# Reading the interface between a minibinder and a HIT domain protein

Our target is a HIT domain-containing protein from Pseudomonadota: MTKTCPFCDIASDRILTETDLTLTINDGFPVSPGHLLVIPKRHFASALDATDAEMAELWRALRQAAQRMQTERGPNGFNIGVNVGAAAGQTLMHLHWHLIPRYQGDQPDPRGGIRRIFPALADYWSPHR

Our starting design is a helical minibinder of 65 residues: MIKISDFKTRADKEKAHLAVLKEVVKGKSQAEKKAVSAEQGRIFYEAKERGEDPYDAMERDLYSR

Predicted starting complex, target first:
Amino acid sequence: MTKTCPFCDIASDRILTETDLTLTINDGFPVSPGHLLVIPKRHFASALDATDAEMAELWRALRQAAQRMQTERGPNGFNIGVNVGAAAGQTLMHLHWHLIPRYQGDQPDPRGGIRRIFPALADYWSPHR
Amino acid sequence: MIKISDFKTRADKEKAHLAVLKEVVKGKSQAEKKAVSAEQGRIFYEAKERGEDPYDAMERDLYSR
Repeated sequence: MTKTCPFCDIASDRILTETDLTLTINDGFPVSPGHLLVIPKRHFASALDATDAEMAELWRALRQAAQRMQTERGPNGFNIGVNVGAAAGQTLMHLHWHLIPRYQGDQPDPRGGIRRIFPALADYWSPHR
Repeated sequence: MIKISDFKTRADKEKAHLAVLKEVVKGKSQAEKKAVSAEQGRIFYEAKERGEDPYDAMERDLYSR
């Protein structure tokens, strides 16, 4: 390895859940309480390069993490997503899926959801926008 | 009880926060648990907006209960 990847060698005490192909950890820069990352063990950047087995396990791990979160914290919703490529804001080239729990009132107006990645265009419901 | 502010990384603070939250809501109904969690989510956002460490703000709320 010519550069240290923070996700290739995760300290075991940071691992919340481990499957054959995936790891789940707390996000180091959470945007809400319980913000998790679900990460393939293999180092690759793009979701488009995941094997079918990897994608199936990543989704299963995401779903199970969300179900556990529902029991432990009771969030009112979730945003689930991934940044693929620098143009989409990917800064670490080891694929990581975000699981972001949402709580009633955690934003003044949560409408738009993932459309907020384009903040000026996210509001499609106001007549004067 | 665990003092969340003693932890250095946000990941460690998150683990500590969950532990304190679980203790605070122990024995409460699911509706009560959801209400506490929603307040914590709002506190997190508001603390970040005013430049305060959100884990400090959340800890103050949990220990006042």

The site is mostly loop. It includes the target's Asn26 to His35, the helix end and turn around Glu72, Arg73 and Gly74, and the stretch from Tyr103 to Pro108. All the structures here are computed, so take every effect on binding as a prediction rather than a measurement. Each mutant changes one binder residue in the best design so far and is compared with that design.

## Helices 1 and 2 around the target's Arg73

We begin on helix 2 with valine in place of Ala38, which is predicted to be harmless but no improvement. Alanine only grazes the target's Asn76, Tyr103 and Gln104, while the larger valine settles against Gln104. Next door, the binder's Ser37 trades its packing with Tyr103 for packing with Arg73. The gains and losses may simply cancel, and we keep alanine.

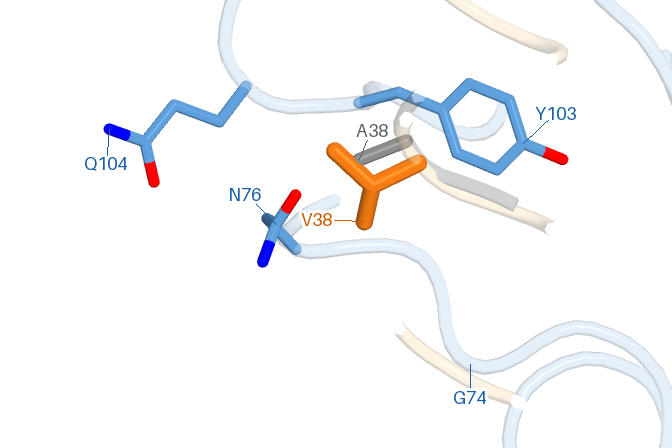
Valine in place of Ala38 near the target's Asn76, Tyr103 and Gln104, with the old side chain gray, the new one orange and target residues blue. Only one of the repeated predictions is pictured each time, with dashes for its possible hydrogen bonds; some don't hold up in repeat predictions, and the text doesn't count them.

On helix 1, tryptophan in place of Glu14 is predicted to be very harmful. Glutamate lies against the target's Asn26 and Pro33, hydrogen bonds to the Gly34 backbone and forms a salt bridge with Arg73. The mutant has no reliable bound structure, but we can infer that a bulky, uncharged ring is a poor substitute for that carboxylate.

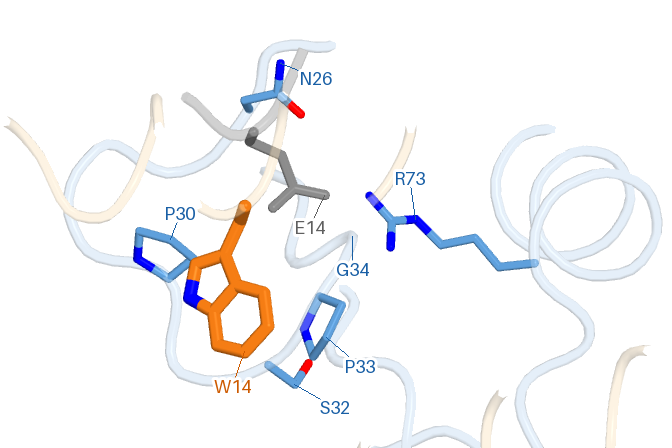
Tryptophan in place of Glu14, with the target's Asn26, Pro33, Gly34 and Arg73.

Aspartate in place of Ser37, on helix 2, is also predicted to do great harm. Serine hydrogen bonds to the backbone of the target's Arg73 and touches Tyr103, whereas the mutant cannot be docked with confidence. An acid near an arginine sounds attractive, but the partner here is backbone. Serine's hydroxyl can donate a hydrogen bond to a carbonyl, and a charged aspartate cannot.

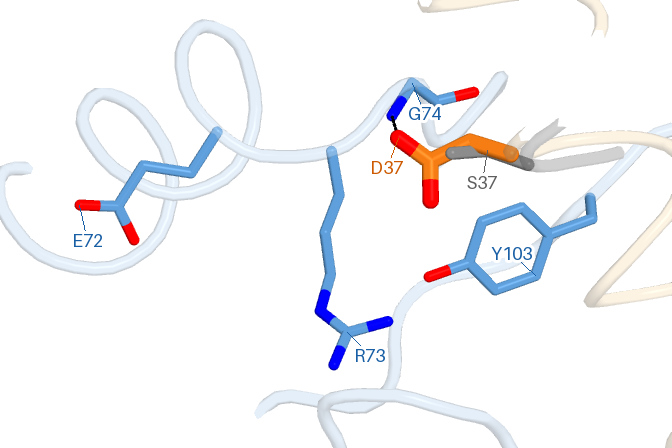
Aspartate in place of Ser37, with the target's Arg73, Gly74 and Tyr103.

With arginine in place of Glu14, the prediction is again severely harmful, and no trustworthy complex emerges. The mutation removes the salt bridge partner of the target's Arg73 and offers it a like charge, so repulsion and bulk are the likely problems.

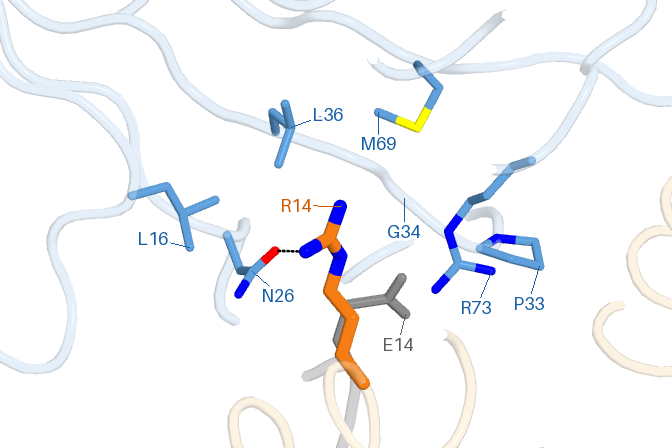
Arginine in place of Glu14, with the target's Asn26, Pro33, Gly34 and Arg73.

## The loops around the target's Gly105 and Pro30

Asparagine in place of Arg42, on helix 2, is predicted to be harmful. Arginine simply rests against the target's Gly105. Asparagine keeps that contact and adds hydrogen bonds to the backbone of Gln104 and Asp106. The contacts don't explain this result, and they warn us against judging a design by its hydrogen bonds alone.

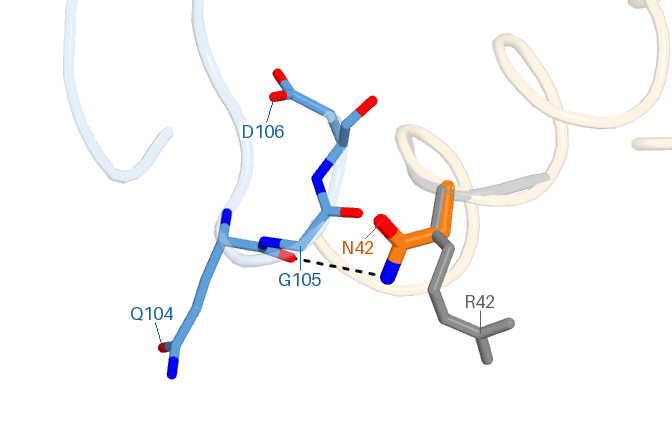
Asparagine in place of Arg42, with the target's Gln104, Gly105 and Asp106.

Leucine in place of Arg42 is likewise predicted to be harmful. Where arginine meets the target's Gly105, we now have no dependable arrangement to inspect. A branched hydrophobic group may be ill suited to this polar loop.

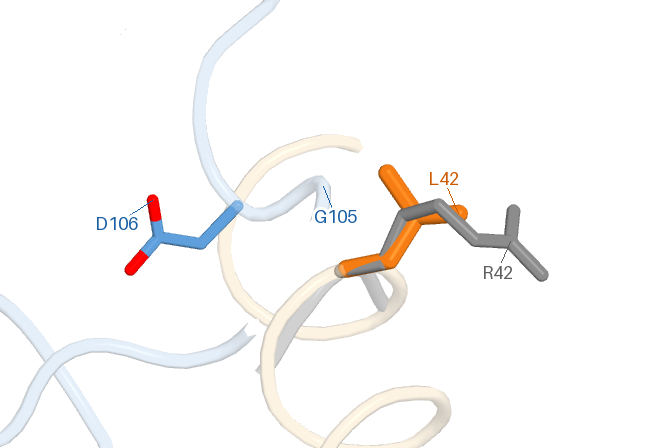
Leucine in place of Arg42, with the target's Gly105 and Asp106.

Over on helix 3, proline in place of Tyr55 is predicted to be highly harmful. Tyrosine leans on the target's Pro30, and the mutant's placement is uncertain. Proline removes the aromatic ring and can also distort a helix, and we cannot separate those effects.

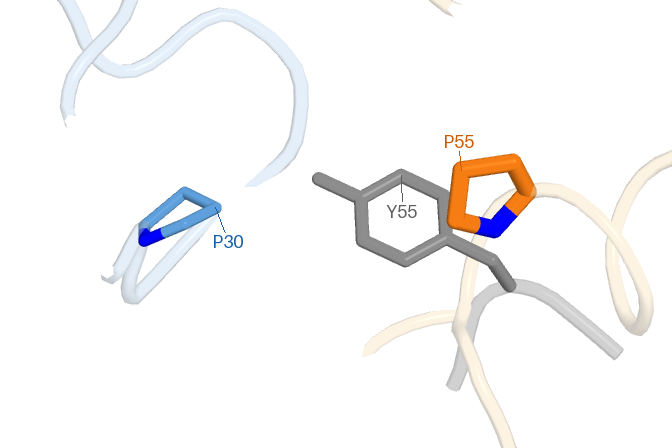
Proline in place of Tyr55, with the target's Pro30.

Back on helix 2, glutamine in place of Arg42 is predicted to be harmless. It preserves the contact with the target's Gly105 and hydrogen bonds to the Gln104 backbone, while the binder's Arg10 gains a hydrogen bond to the backbone of the target's Gly28. Taken together, the mutants at 42 suggest that length and polarity matter more than charge. With no clear gain, arginine stays.

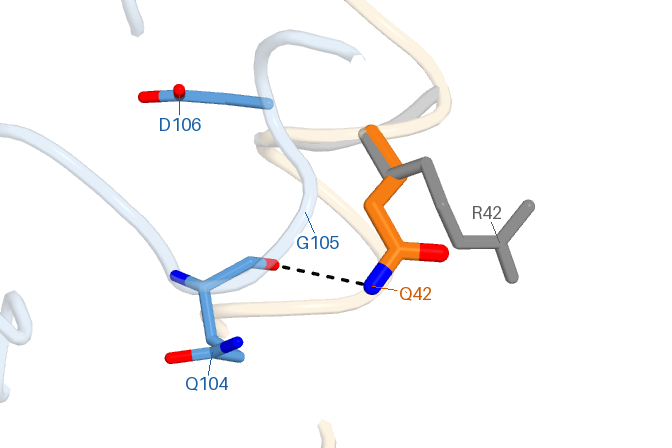
Glutamine in place of Arg42, with the target's Gln104, Gly105 and Asp106.

## Along helix 1

Proline in place of Leu21 is predicted to be very harmful, leaving no convincing complex. Leucine merely brushes the target's Glu72 and Arg73, so little direct contact is at stake. More likely, proline, which lacks a backbone amide hydrogen, disrupts the helix that presents the binder's Glu14, His17 and Leu18.

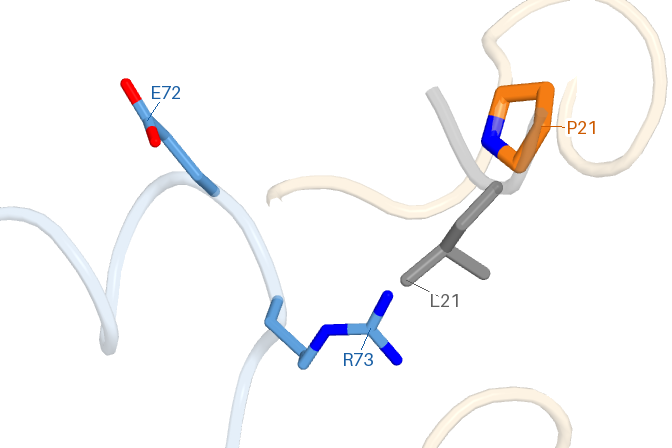
Proline in place of Leu21, with the target's Glu72 and Arg73.

Aspartate in place of Glu14 is predicted to be helpful. It retains the contact with the target's Pro33, the hydrogen bond to Gly34 and the salt bridge with Arg73, and its own backbone now hydrogen bonds to Arg73 too. Packing against the target's Asn26 passes to the binder's Lys15, while the binder's Phe44 loses touch with the target's Pro30.

Unlike tryptophan and arginine, aspartate preserves the negative charge, and its shorter reach may seat the helix more snugly. This mutant becomes the best design so far.

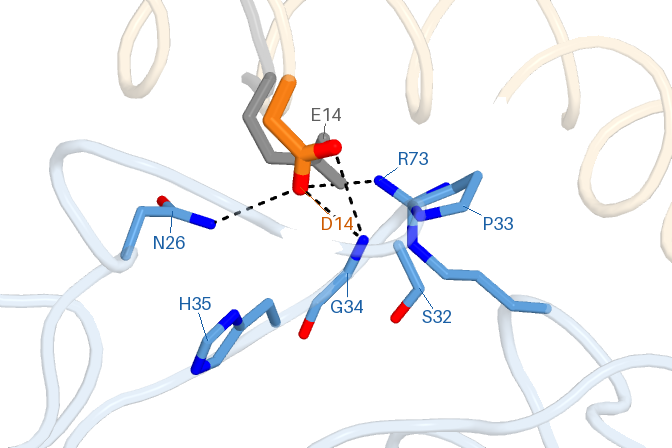
Aspartate in place of Glu14, with the target's Asn26, Pro33, Gly34 and Arg73.

One turn along, aspartate in place of His17 is predicted to be strongly harmful. Histidine's hydrogen bond to the target's Arg73 becomes a salt bridge, and the binder's Lys34 loses contact with the target's Gly74. Those changes hardly account for so large a setback. Perhaps another acid beside the binder's Asp14 crowds too much negative charge together. We keep histidine.

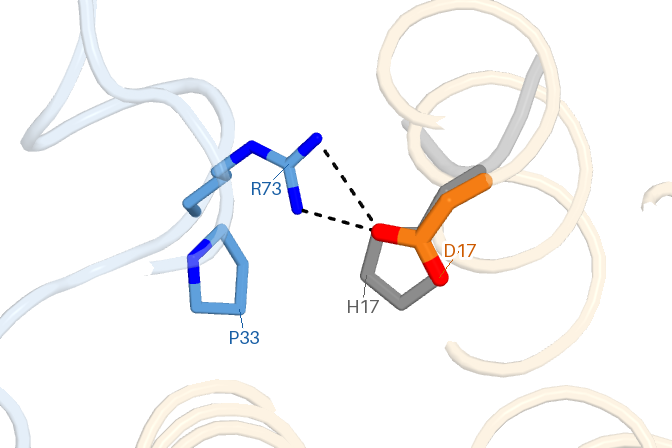
Aspartate in place of His17, with the target's Pro33 and Arg73.

## Facing the target's Tyr103 and Gln104

Now we revisit valine in place of Ala38, this time with Asp14 present, and it is predicted to be helpful. Alanine's glancing contacts give way to packing against both Tyr103 and Gln104 of the target. The binder's Ser37 again shifts its packing from Tyr103 to Arg73, and its Lys34 lets go of the target's Gly74.

Earlier, valine settled only against Gln104, so Asp14 may position the binder to make better use of the larger side chain. A mutation's value can depend on its background. We carry Val38 forward with Asp14.

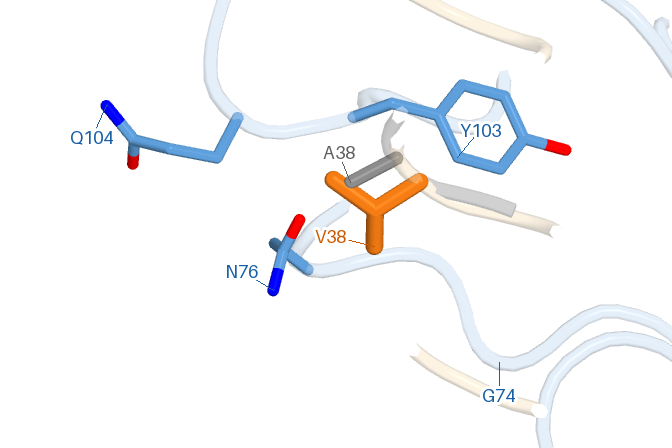
Valine in place of Ala38 in the Asp14 design, with the target's Asn76, Tyr103 and Gln104.

## The rim of the interface

On helix 1, glycine in place of Arg10 is predicted to be helpful. Arginine lies against the target's Phe29 and Pro30, while glycine only skims Asp27, Gly28 and Pro30. Less contact does not itself explain the gain, though shedding a long, flexible side chain might ease the approach to this loop. Gly10 joins the best design so far.

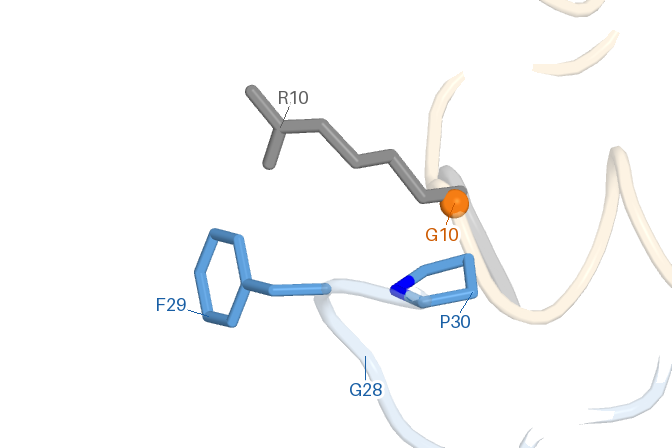
Glycine in place of Arg10, with the target's Gly28, Phe29 and Pro30.

Farther down that helix, histidine in place of Lys22 is predicted to be neutral. Both side chains touch the target's Glu72, but lysine's salt bridge is replaced by a hydrogen bond to that residue's backbone. Either polar contact seems to serve, and lysine remains.

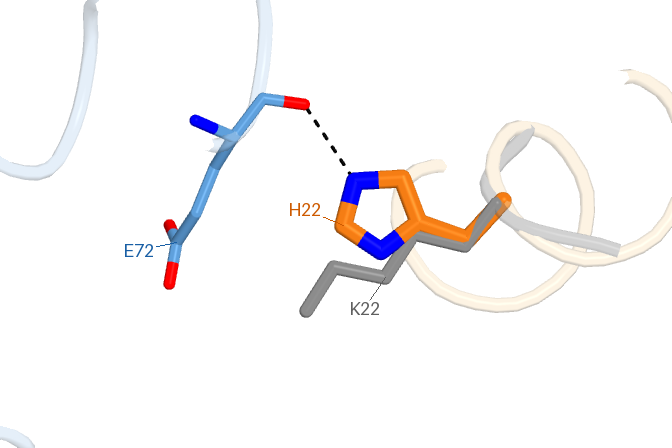
Histidine in place of Lys22, with the target's Glu72.

Methionine in place of Tyr45, on helix 2, is predicted to be harmless. Tyrosine spans the target's Asp106, Gln107 and Pro108, while methionine reaches only Asp106. The ring's broader coverage apparently adds little, but methionine offers no advantage, so tyrosine stays.

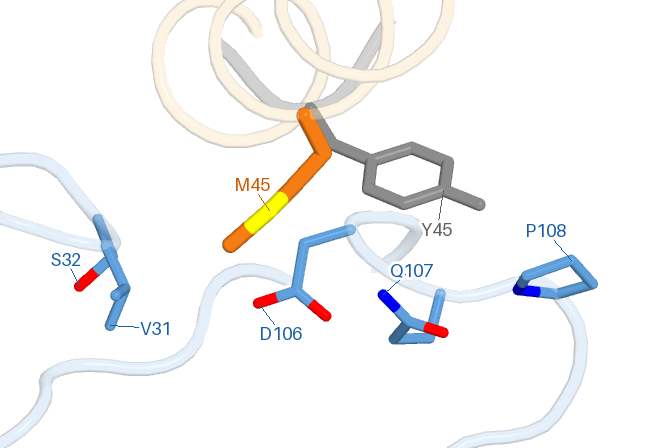
Methionine in place of Tyr45, with the target's Asp106, Gln107 and Pro108.

For glycine in place of Ala11, on helix 1, the prediction is essentially no change. Alanine's packing with the target's Asn26 gives way to a backbone hydrogen bond with Asp27, and the binder's Gly10 forms one with the target's Gly28. Lost packing and a floppier helix may offset these bonds. We retain alanine.

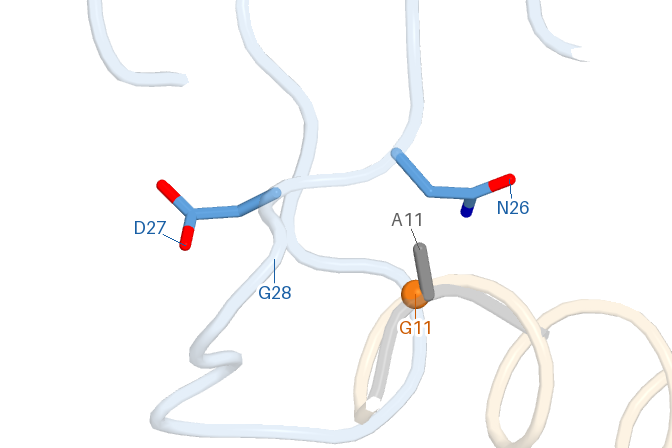
Glycine in place of Ala11, with the target's Asn26, Asp27 and Gly28.

## The whole interface

The best design overall carries Gly10, Asp14 and Val38: MIKISDFKTGADKDKAHLAVLKEVVKGKSQAEKKAVSVEQGRIFYEAKERGEDPYDAMERDLYSR

Its interface is modeled with confidence, and its predicted binding is much better than that of the starting design.

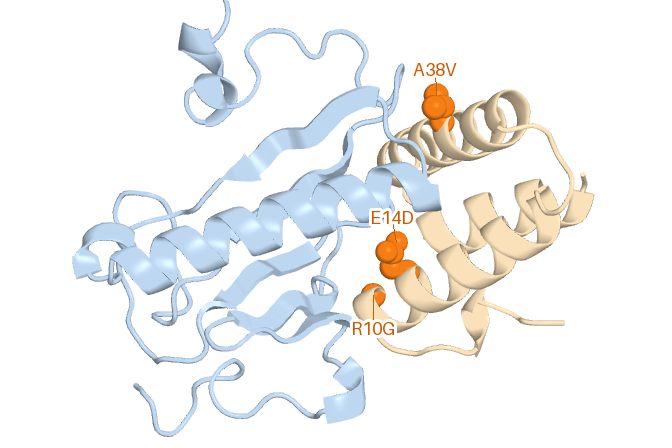
The final complex, with the target pale blue, the binder pale orange and the side chains that differ from the start as orange spheres.

So what does this target want? The predictions favor an interface built around its Arg73. The binder meets that residue with a short acid at 14, histidine at 17, leucine at 18 and a small hydrogen bond donor at 37. Once Asp14 is present, they favor valine at 38 against the target's Tyr103 and Gln104. With Asp14 and Val38 in place, they prefer glycine to arginine at 10.

The binder's Phe44, Tyr55 and Met58 cover the target's Pro30 to Pro33 loop, although Phe44 and Met58, like Leu18, are never varied. Position 42 appears to suit a long polar side chain, while 11, 22 and 45 tolerate the alternatives tried.

The predictions argue against bulk or positive charge at 14, aspartate at 17 or 37, asparagine or leucine at 42, and proline at helical positions 21 and 55.